The target is a bacterial coenzyme Q-binding protein COQ10 START domain-containing protein.

Target sequence: MSEKIAVKGDWLVHADRAAVYAIISDFERMPEHFPRIAHAMKLLKREGQLLTLEAQAASFGKYFPKVKIKLEVELLPDRGYRCQTHNLSFNTRGDEELLLSDAPEGTRIEYTYYVALQYPLFLPLYAWLTRKLALPFWKHSFIDRLEEILNPQPR

Starting binder sequence: QRRSRELLREFREVLREAEKRADEDDSVSRDFLQPLYQAFEFIAESGDEEAIREFEEQIKEFKKYLRQ

A model of the two together, with the target as the first chain:
Amino acid sequence: MSEKIAVKGDWLVHADRAAVYAIISDFERMPEHFPRIAHAMKLLKREGQLLTLEAQAASFGKYFPKVKIKLEVELLPDRGYRCQTHNLSFNTRGDEELLLSDAPEGTRIEYTYYVALQYPLFLPLYAWLTRKLALPFWKHSFIDRLEEILNPQPR
Amino acid sequence: QRRSRELLREFREVLREAEKRADEDDSVSRDFLQPLYQAFEFIAESGDEEAIREFEEQIKEFKKYLRQ
Repeated sequence: MSEKIAVKGDWLVHADRAAVYAIISDFERMPEHFPRIAHAMKLLKREGQLLTLEAQAASFGKYFPKVKIKLEVELLPDRGYRCQTHNLSFNTRGDEELLLSDAPEGTRIEYTYYVALQYPLFLPLYAWLTRKLALPFWKHSFIDRLEEILNPQPR
Repeated sequence: QRRSRELLREFREVLREAEKRADEDDSVSRDFLQPLYQAFEFIAESGDEEAIREFEEQIKEFKKYLRQ
């Protein structure tokens, strides 16, 4: 069994849980909703709440090479999703869980991401990079963007 | 900037040592190494002194790790 990196996030979005779910569950429109993360998204198969997709996405940020990811998503209506990923560029596999719950100010998002490396020798370096670059990039590109979508500023 | 260049040179040497220690039958992919190096290069050139100091410590810890 390969070693895994655990990456966790806990965030607040100032919007109702149903509104948050409607945006985050719409994987096909991820390039429209979250352009910093996804450049292309193709739905390959849908069986009820199970989605198989292929994405071209950002890696550690804007100036880094794009990666190709295969996704197996289990939608959890109004509660979030679980996702298994195969990052074809790094040849890594991950398990992702994003869960929504009600909070007085809006919606709490609890995020957990486990990833395994093909080259375990580099695990200490990759783990540190993930915490220093990938998680803040994801927070900015996904969570902050979600806030912008749901609470647009007046013009 | 001089500090980041010296740090990246040391990092490249460490990565070459790690690559040699990888199983020759399962050579480390260029597609894996290039983005890894670029991510650390970004940190070294970021101007974030705390992140750069932590990167320097990661090089030291990784060198110890390789010696085992």

All structures and binding effects here are computed predictions, untested by experiment.

## Step 1: Position 22

True or false: A22L weakens the binder's hold on the target.

Result: False; predicted binding barely shifts. In the binder's loop, Ala22 grazes target Leu121, whereas the longer leucine rests against target Tyr119. Binder Val28 meanwhile loses target Phe122, perhaps offsetting the gain. The starting design remains the running best.

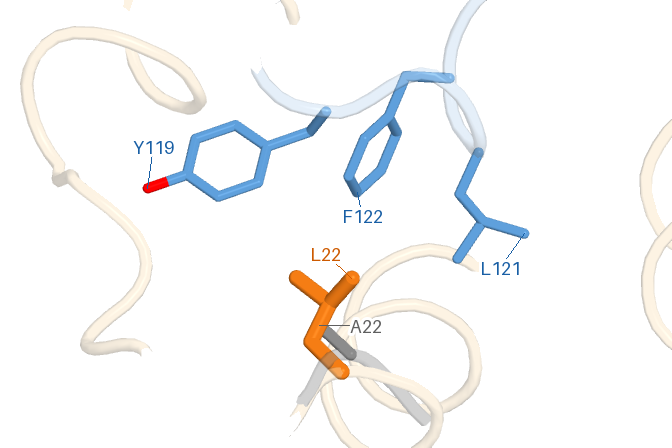
A22L near target Tyr119, Leu121 and Phe122, with the old side chain gray, the new one orange and target residues blue. In every panel, a dashed line is a polar contact in that particular model; the discussion ignores those that don't recur across predictions.

## Step 2: Positions 22, 35 and 65

Does A22L+P35H+Y65R improve the fit to the target?

Result: Yes, predicted binding improves greatly, and this becomes the running best. Leu22 again meets target Tyr119. In binder helix 2, His35 keeps proline's contact with target Phe90, adds Phe60 and hydrogen-bonds to Ser59. In helix 3, Arg65 retains tyrosine's packing on target Leu121 and Pro124, adding a salt bridge to Glu3 and hydrogen bonds to the Pro120 and Leu121 backbone. Since A22L alone changed little, the new polar contacts may matter, though neither other swap is isolated.

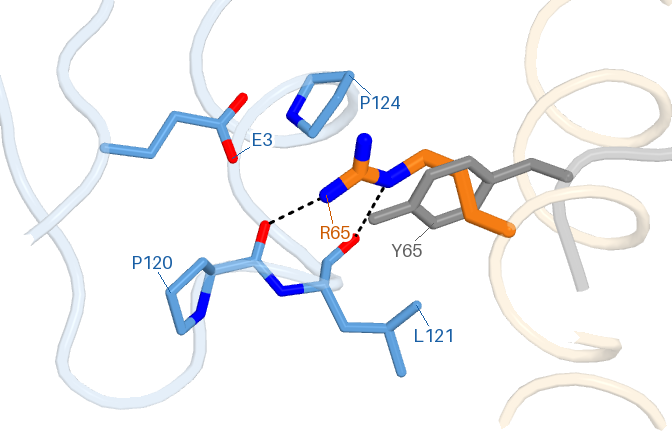
Y65R with target Glu3, Pro120, Leu121 and Pro124.

## Step 3: Positions 23, 31 and 65

Which direction does binding move with D23W+D31S+R65E?

Result: Downward, in the prediction, so the swaps are dropped. Glu65 still touches target Leu121 but cannot donate arginine's hydrogen bonds or pair with the target's acidic Glu3, a plausible cost. Trp23 finds no lasting partner where aspartate brushed target Tyr119, and Ser31 keeps the contact with target Phe90.

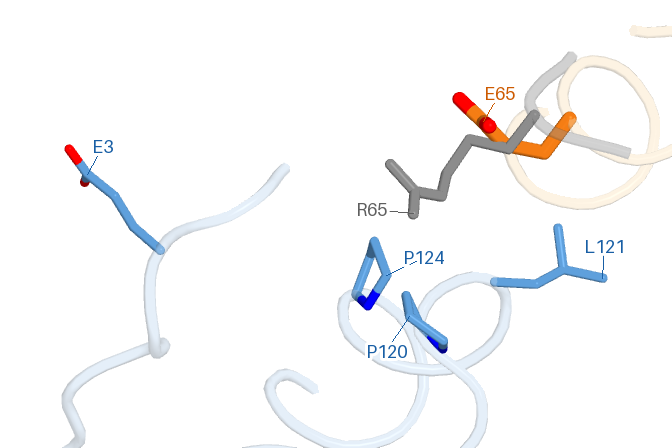
R65E with target Glu3, Pro120, Leu121 and Pro124.

## Step 4: Positions 32, 33 and 35

Where does F32Y+L33S+H35M land relative to the running best?

Result: Far below it in predicted binding. In helix 2, Tyr32 keeps phenylalanine's hydrophobic partners but loses target Thr92. Small, polar Ser33 nearly gives up leucine's contact with target Phe122. Met35 reaches target Tyr126 but forfeits the hydrogen bond to Ser59. Any of these losses could contribute.

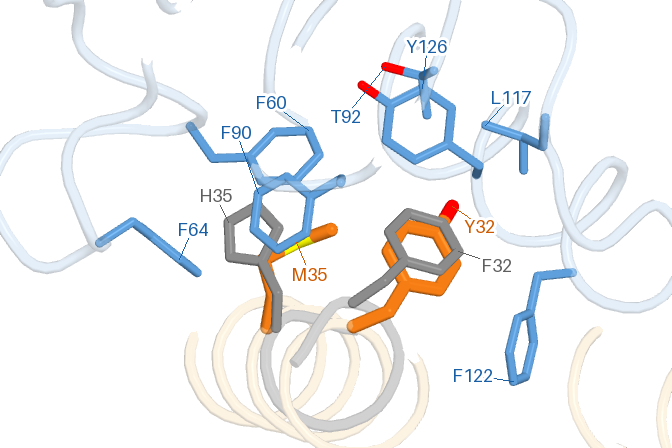
F32Y and H35M among target Phe60, Phe90, Thr92, Phe122 and Tyr126.

## Step 5: Position 36

True or false: L36E makes this a weaker binder.

Result: True, it is predicted to be weaker, and Leu36 stays. Leucine lies against target Phe122, while glutamate contacts target Tyr126 and Leu129 instead. Placing a charge among these largely nonpolar side chains probably sheds water without compensation.

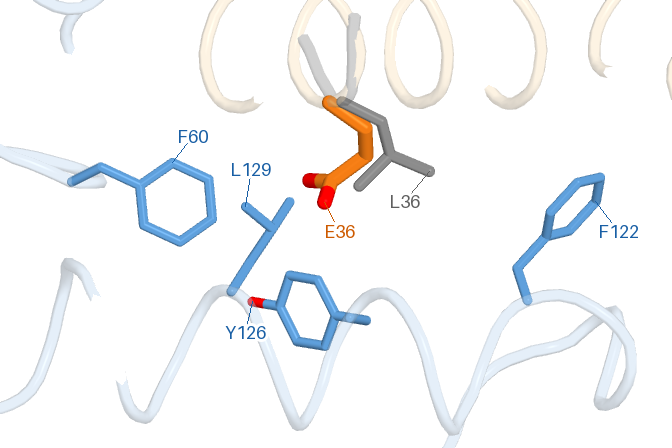
L36E beside target Phe60, Phe122, Tyr126 and Leu129.

## Step 6: Position 55

Does F55A make the interface more complementary?

Result: Yes, modeled binding improves, giving a new running best. Phe55 in helix 3 only skims target Trp128, yet alanine packs against it. Removing bulk may let the helix settle closer to that ring, although binder Leu36 and Phe62 lose some packing.

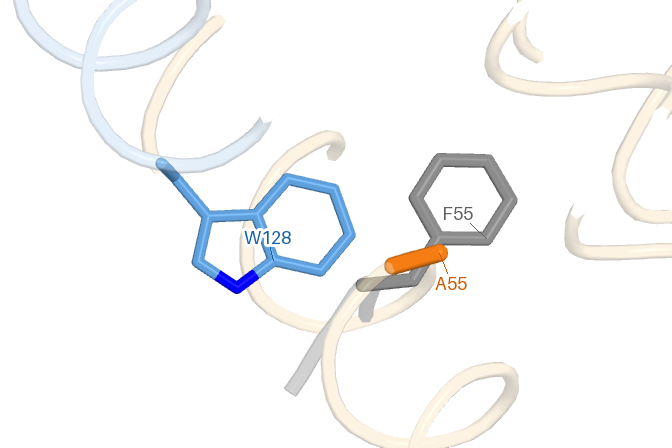
F55A next to target Trp128.

## Step 7: Positions 28, 38 and 66

Which way does V28A+Q38L+L66V move binding?

Result: Upward, by prediction, and all three swaps carry forward. Ala28 keeps valine's contact with target Phe90 but releases Asn91. Leu38 covers target Phe64 and Pro65 as glutamine did, with a nonpolar surface that may suit them better. Position 66 stays marginal to target Leu121, and binder Phe62 regains target Leu125. No single swap can be credited.

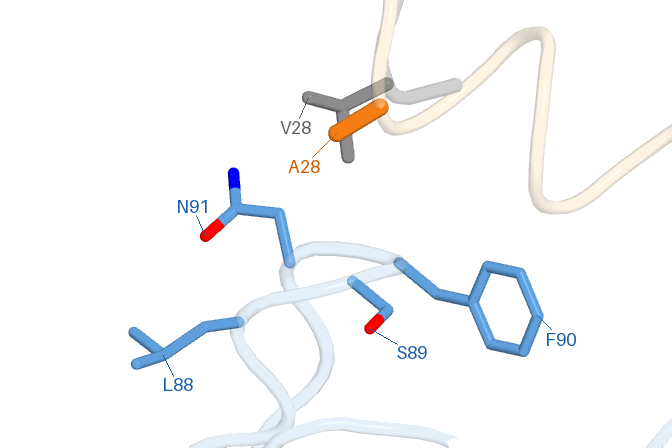
V28A near target Leu88, Ser89, Phe90 and Asn91.

## Step 8: Position 51

Where does A51V stand against the running best?

Result: On par in predicted binding, so Ala51 stays. Alanine in helix 3 sits just within reach of target Trp128 and Lys132. Valine packs more fully on the tryptophan, apparently to little benefit.

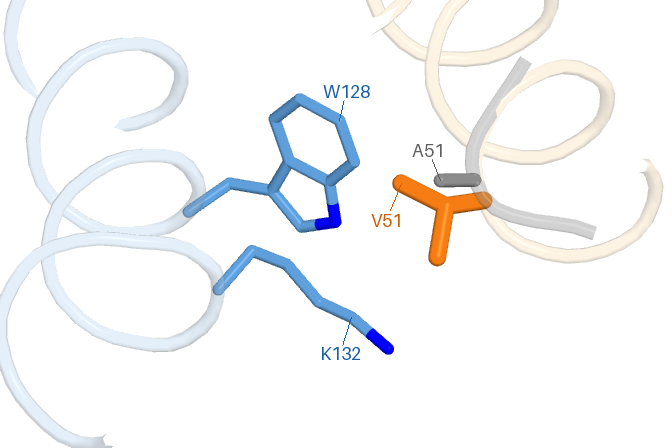
A51V beside target Trp128 and Lys132.

## Step 9: Positions 36, 38 and 55

True or false: L36R+L38T+A55E weakens binding.

Result: True, the prediction is far worse. The variant has no reliable binding arrangement, so its contacts are unknown. Previously, Leu36 bordered target Phe122, Leu125, Tyr126 and Leu129, Leu38 covered target Phe64 and Pro65, and Ala55 met target Trp128. Charged or polar replacements plausibly suit these oily surfaces poorly.

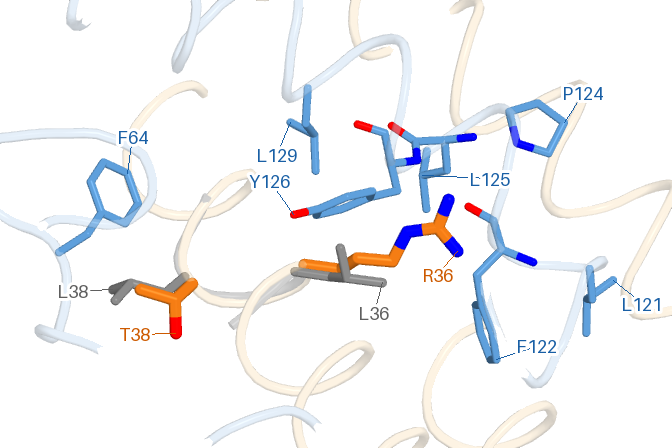
L36R and L38T, laid onto the earlier design's pose, near target Phe64, Phe122, Leu125, Tyr126 and Leu129.

## Step 10: Positions 21, 31 and 39

Does R21K+D31N+A39G improve the match with the target?

Result: No, computed binding is essentially unchanged, and the running best stands. Lys21 lets go of target Leu121, while Asn31 stays on target Phe90. Without alanine's methyl group, Gly39 only grazes target Phe60, Phe64 and Leu129. Binder Leu36 gains packing on target Phe122 and Tyr126, possibly compensating.

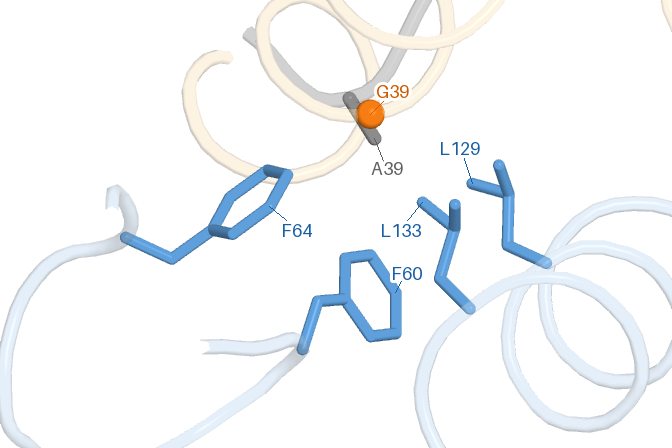
A39G facing target Phe60, Phe64, Leu129 and Leu133.

## Step 11: Positions 21, 22 and 66

In which direction does R21Q+L22M+V66I shift binding?

Result: Nowhere; the prediction stays flat, and nothing is kept. Gln21 preserves the contact with target Leu121, which Ile66 now also packs against. Met22 covers target Tyr119 and Phe122 as leucine did, suggesting that either nonpolar side chain serves.

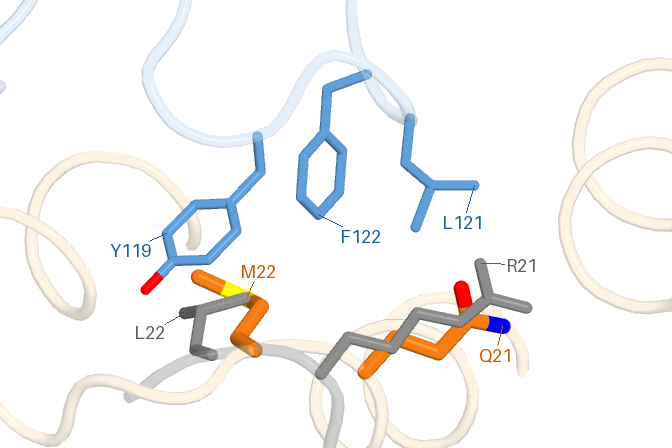
L22M and R21Q with target Tyr119, Leu121 and Phe122.

## Step 12: Positions 33, 36 and 42

Where does L33F+L36F+F42L fall relative to the running best?

Result: Below it in modeled binding. Phe33 adds target Tyr119 to Phe122, and Phe36 presses on target Phe60, Phe122, Leu125, Tyr126 and Leu129, where leucine made only light contact. Leu42 keeps target Phe64 but trades Leu133 for Tyr63. Binder Leu22 and Phe32 both lose target Phe122, so the added rings may crowd out existing packing.

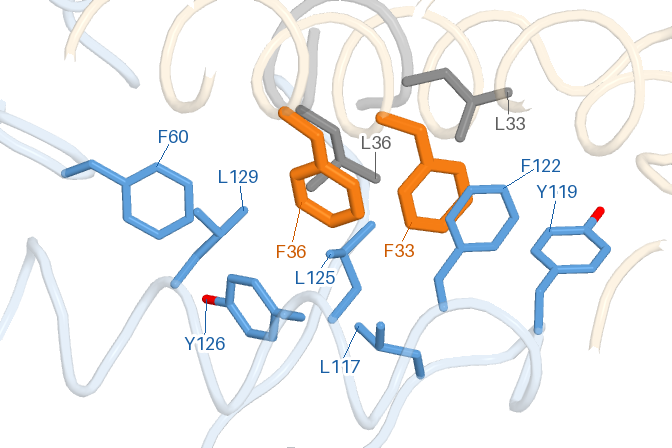
L36F and L33F among target Phe60, Tyr119, Phe122, Leu125, Tyr126 and Leu129.

## Step 13: Positions 26, 40 and 62

True or false: D26Y+F40V+F62Y loosens binding.

Result: False; predicted binding holds about level, and the running best stays. Tyr26 loses aspartate's hydrogen bond to target Tyr119. Val40 retreats from target Leu125 and Trp128, only brushing Leu129, and Tyr62 also loses target Leu125. Packing gained by binder Leu15, Leu36 and Gln58 may compensate, but the contacts do not clearly explain the tie.

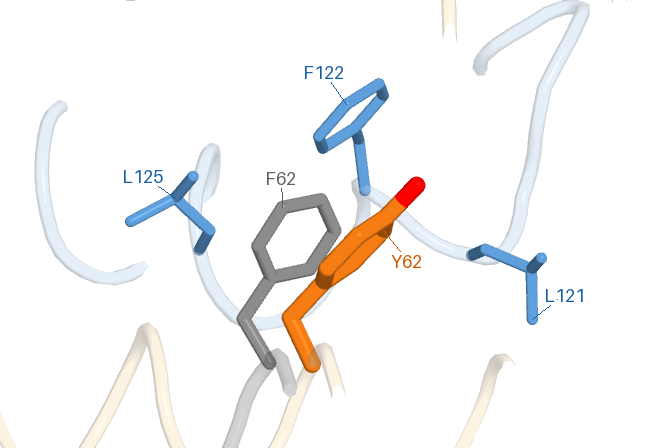
F62Y near target Leu121, Phe122 and Leu125.

## Step 14: Positions 39, 51 and 65

Does A39H+A51P+R65N give a better fit?

Result: No, predicted binding worsens sharply. Bulkier His39 trades target Phe64 for Leu133, and binder His35 loses its hydrogen bond to target Ser59. Pro51 meets target Lys132 but could strain its own helix. Shorter Asn65 drops arginine's hydrogen bond to the target Leu121 backbone. The blame cannot be apportioned.

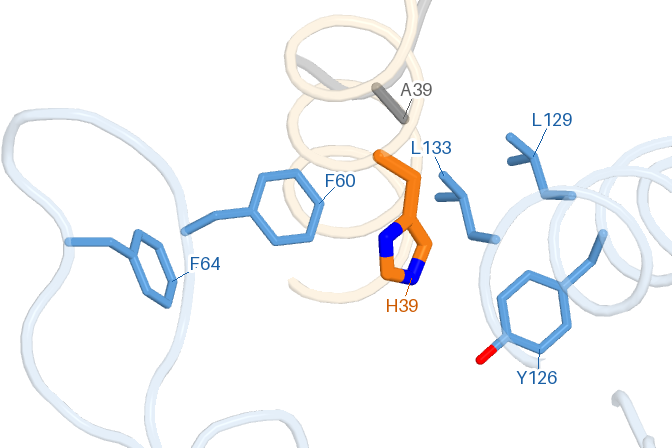
A39H among target Phe60, Phe64, Tyr126, Leu129 and Leu133.

## Step 15: Positions 22, 33 and 38

Which direction does binding take with L22E+L33I+L38V?

Result: Downward, as modeled. Glu22 leaves target Tyr119 and Phe122 for Leu121, and binder Asp23 and Asp26 lose their hydrogen bonds to target Tyr119. Ile33 maintains contact with target Phe122, while shorter Val38 holds target Phe64 but misses Pro65. The loop's disturbed grip is one possible cause.

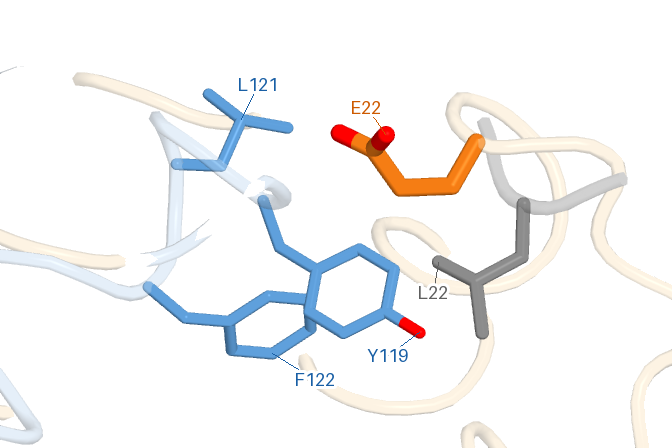
L22E with target Tyr119, Leu121 and Phe122.

## Step 16: Position 54

Where does E54W land against the running best?

Result: Far below it in predicted binding. Glu54 in helix 3 packs on and hydrogen-bonds to target Trp128 and forms a salt bridge with Lys132. Tryptophan packs on target Leu125 and Trp128 but loses both polar links, and binder Phe40 loses target Trp128. Binder Asp48 picks up target Lys132, apparently an inadequate substitute.

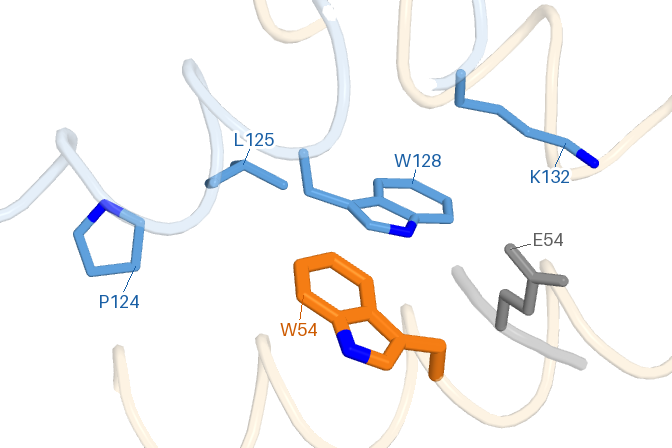
E54W beside target Pro124, Leu125, Trp128 and Lys132.

## Step 17: Positions 32, 40 and 65

True or false: F32H+F40I+R65E makes a weaker binder.

Result: True, predicted binding weakens. The more polar His32 loses target Thr92 and Phe122. Ile40 only skims target Leu125, Trp128 and Leu129, and Glu65 gives up the target Leu121 backbone hydrogen bond and Pro124. Since Val40 was tolerated in step 13, positions 32 and 65 are the likelier causes.

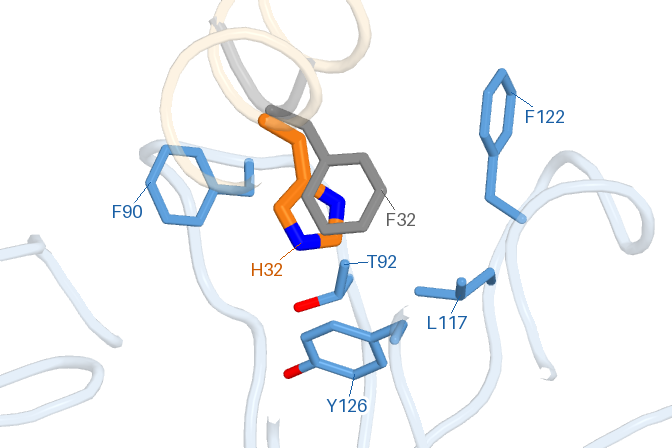
F32H among target Phe90, Thr92, Leu117, Phe122 and Tyr126.

## What the target wants

The best design overall comes from step 7 and carries A22L+V28A+P35H+Q38L+F55A+Y65R+L66V. It is predicted to bind far better than the start, with a confidently modeled interface.

Final binder sequence: QRRSRELLREFREVLREAEKRLDEDDSASRDFLQHLYLAFEFIAESGDEEAIREAEEQIKEFKKRVRQ

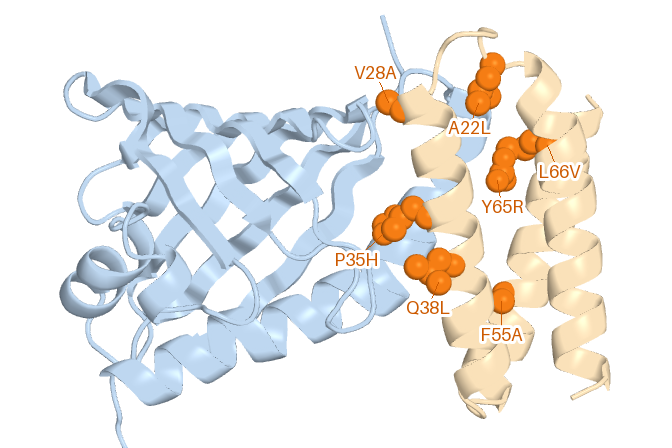
The final complex, with the target pale blue, the binder pale orange and side chains that differ from the start as orange spheres.

The predictions favor a largely nonpolar binder face. Phe32 sits among target Phe90, Leu117, Phe122 and Tyr126, supported by leucines at 33, 36 and 38 and leucine or methionine at 22. Small side chains suit binder position 39, facing target Phe60 and Phe64, and position 55, against target Trp128.

They also favor specific polar partners: binder Glu54 for target Trp128 and Lys132, His35 for target Ser59, and Arg65 for the target Leu121 backbone. The evidence is most direct for Glu54, Leu36 and Ala55, since those positions were changed alone.

Modeled binding argues against charge at binder position 36 and against replacing Glu54 with a bulky ring. Less certainly, it disfavors charge at 22, polar rings at 32, extra aromatic bulk at 33 and 36, and giving up Arg65.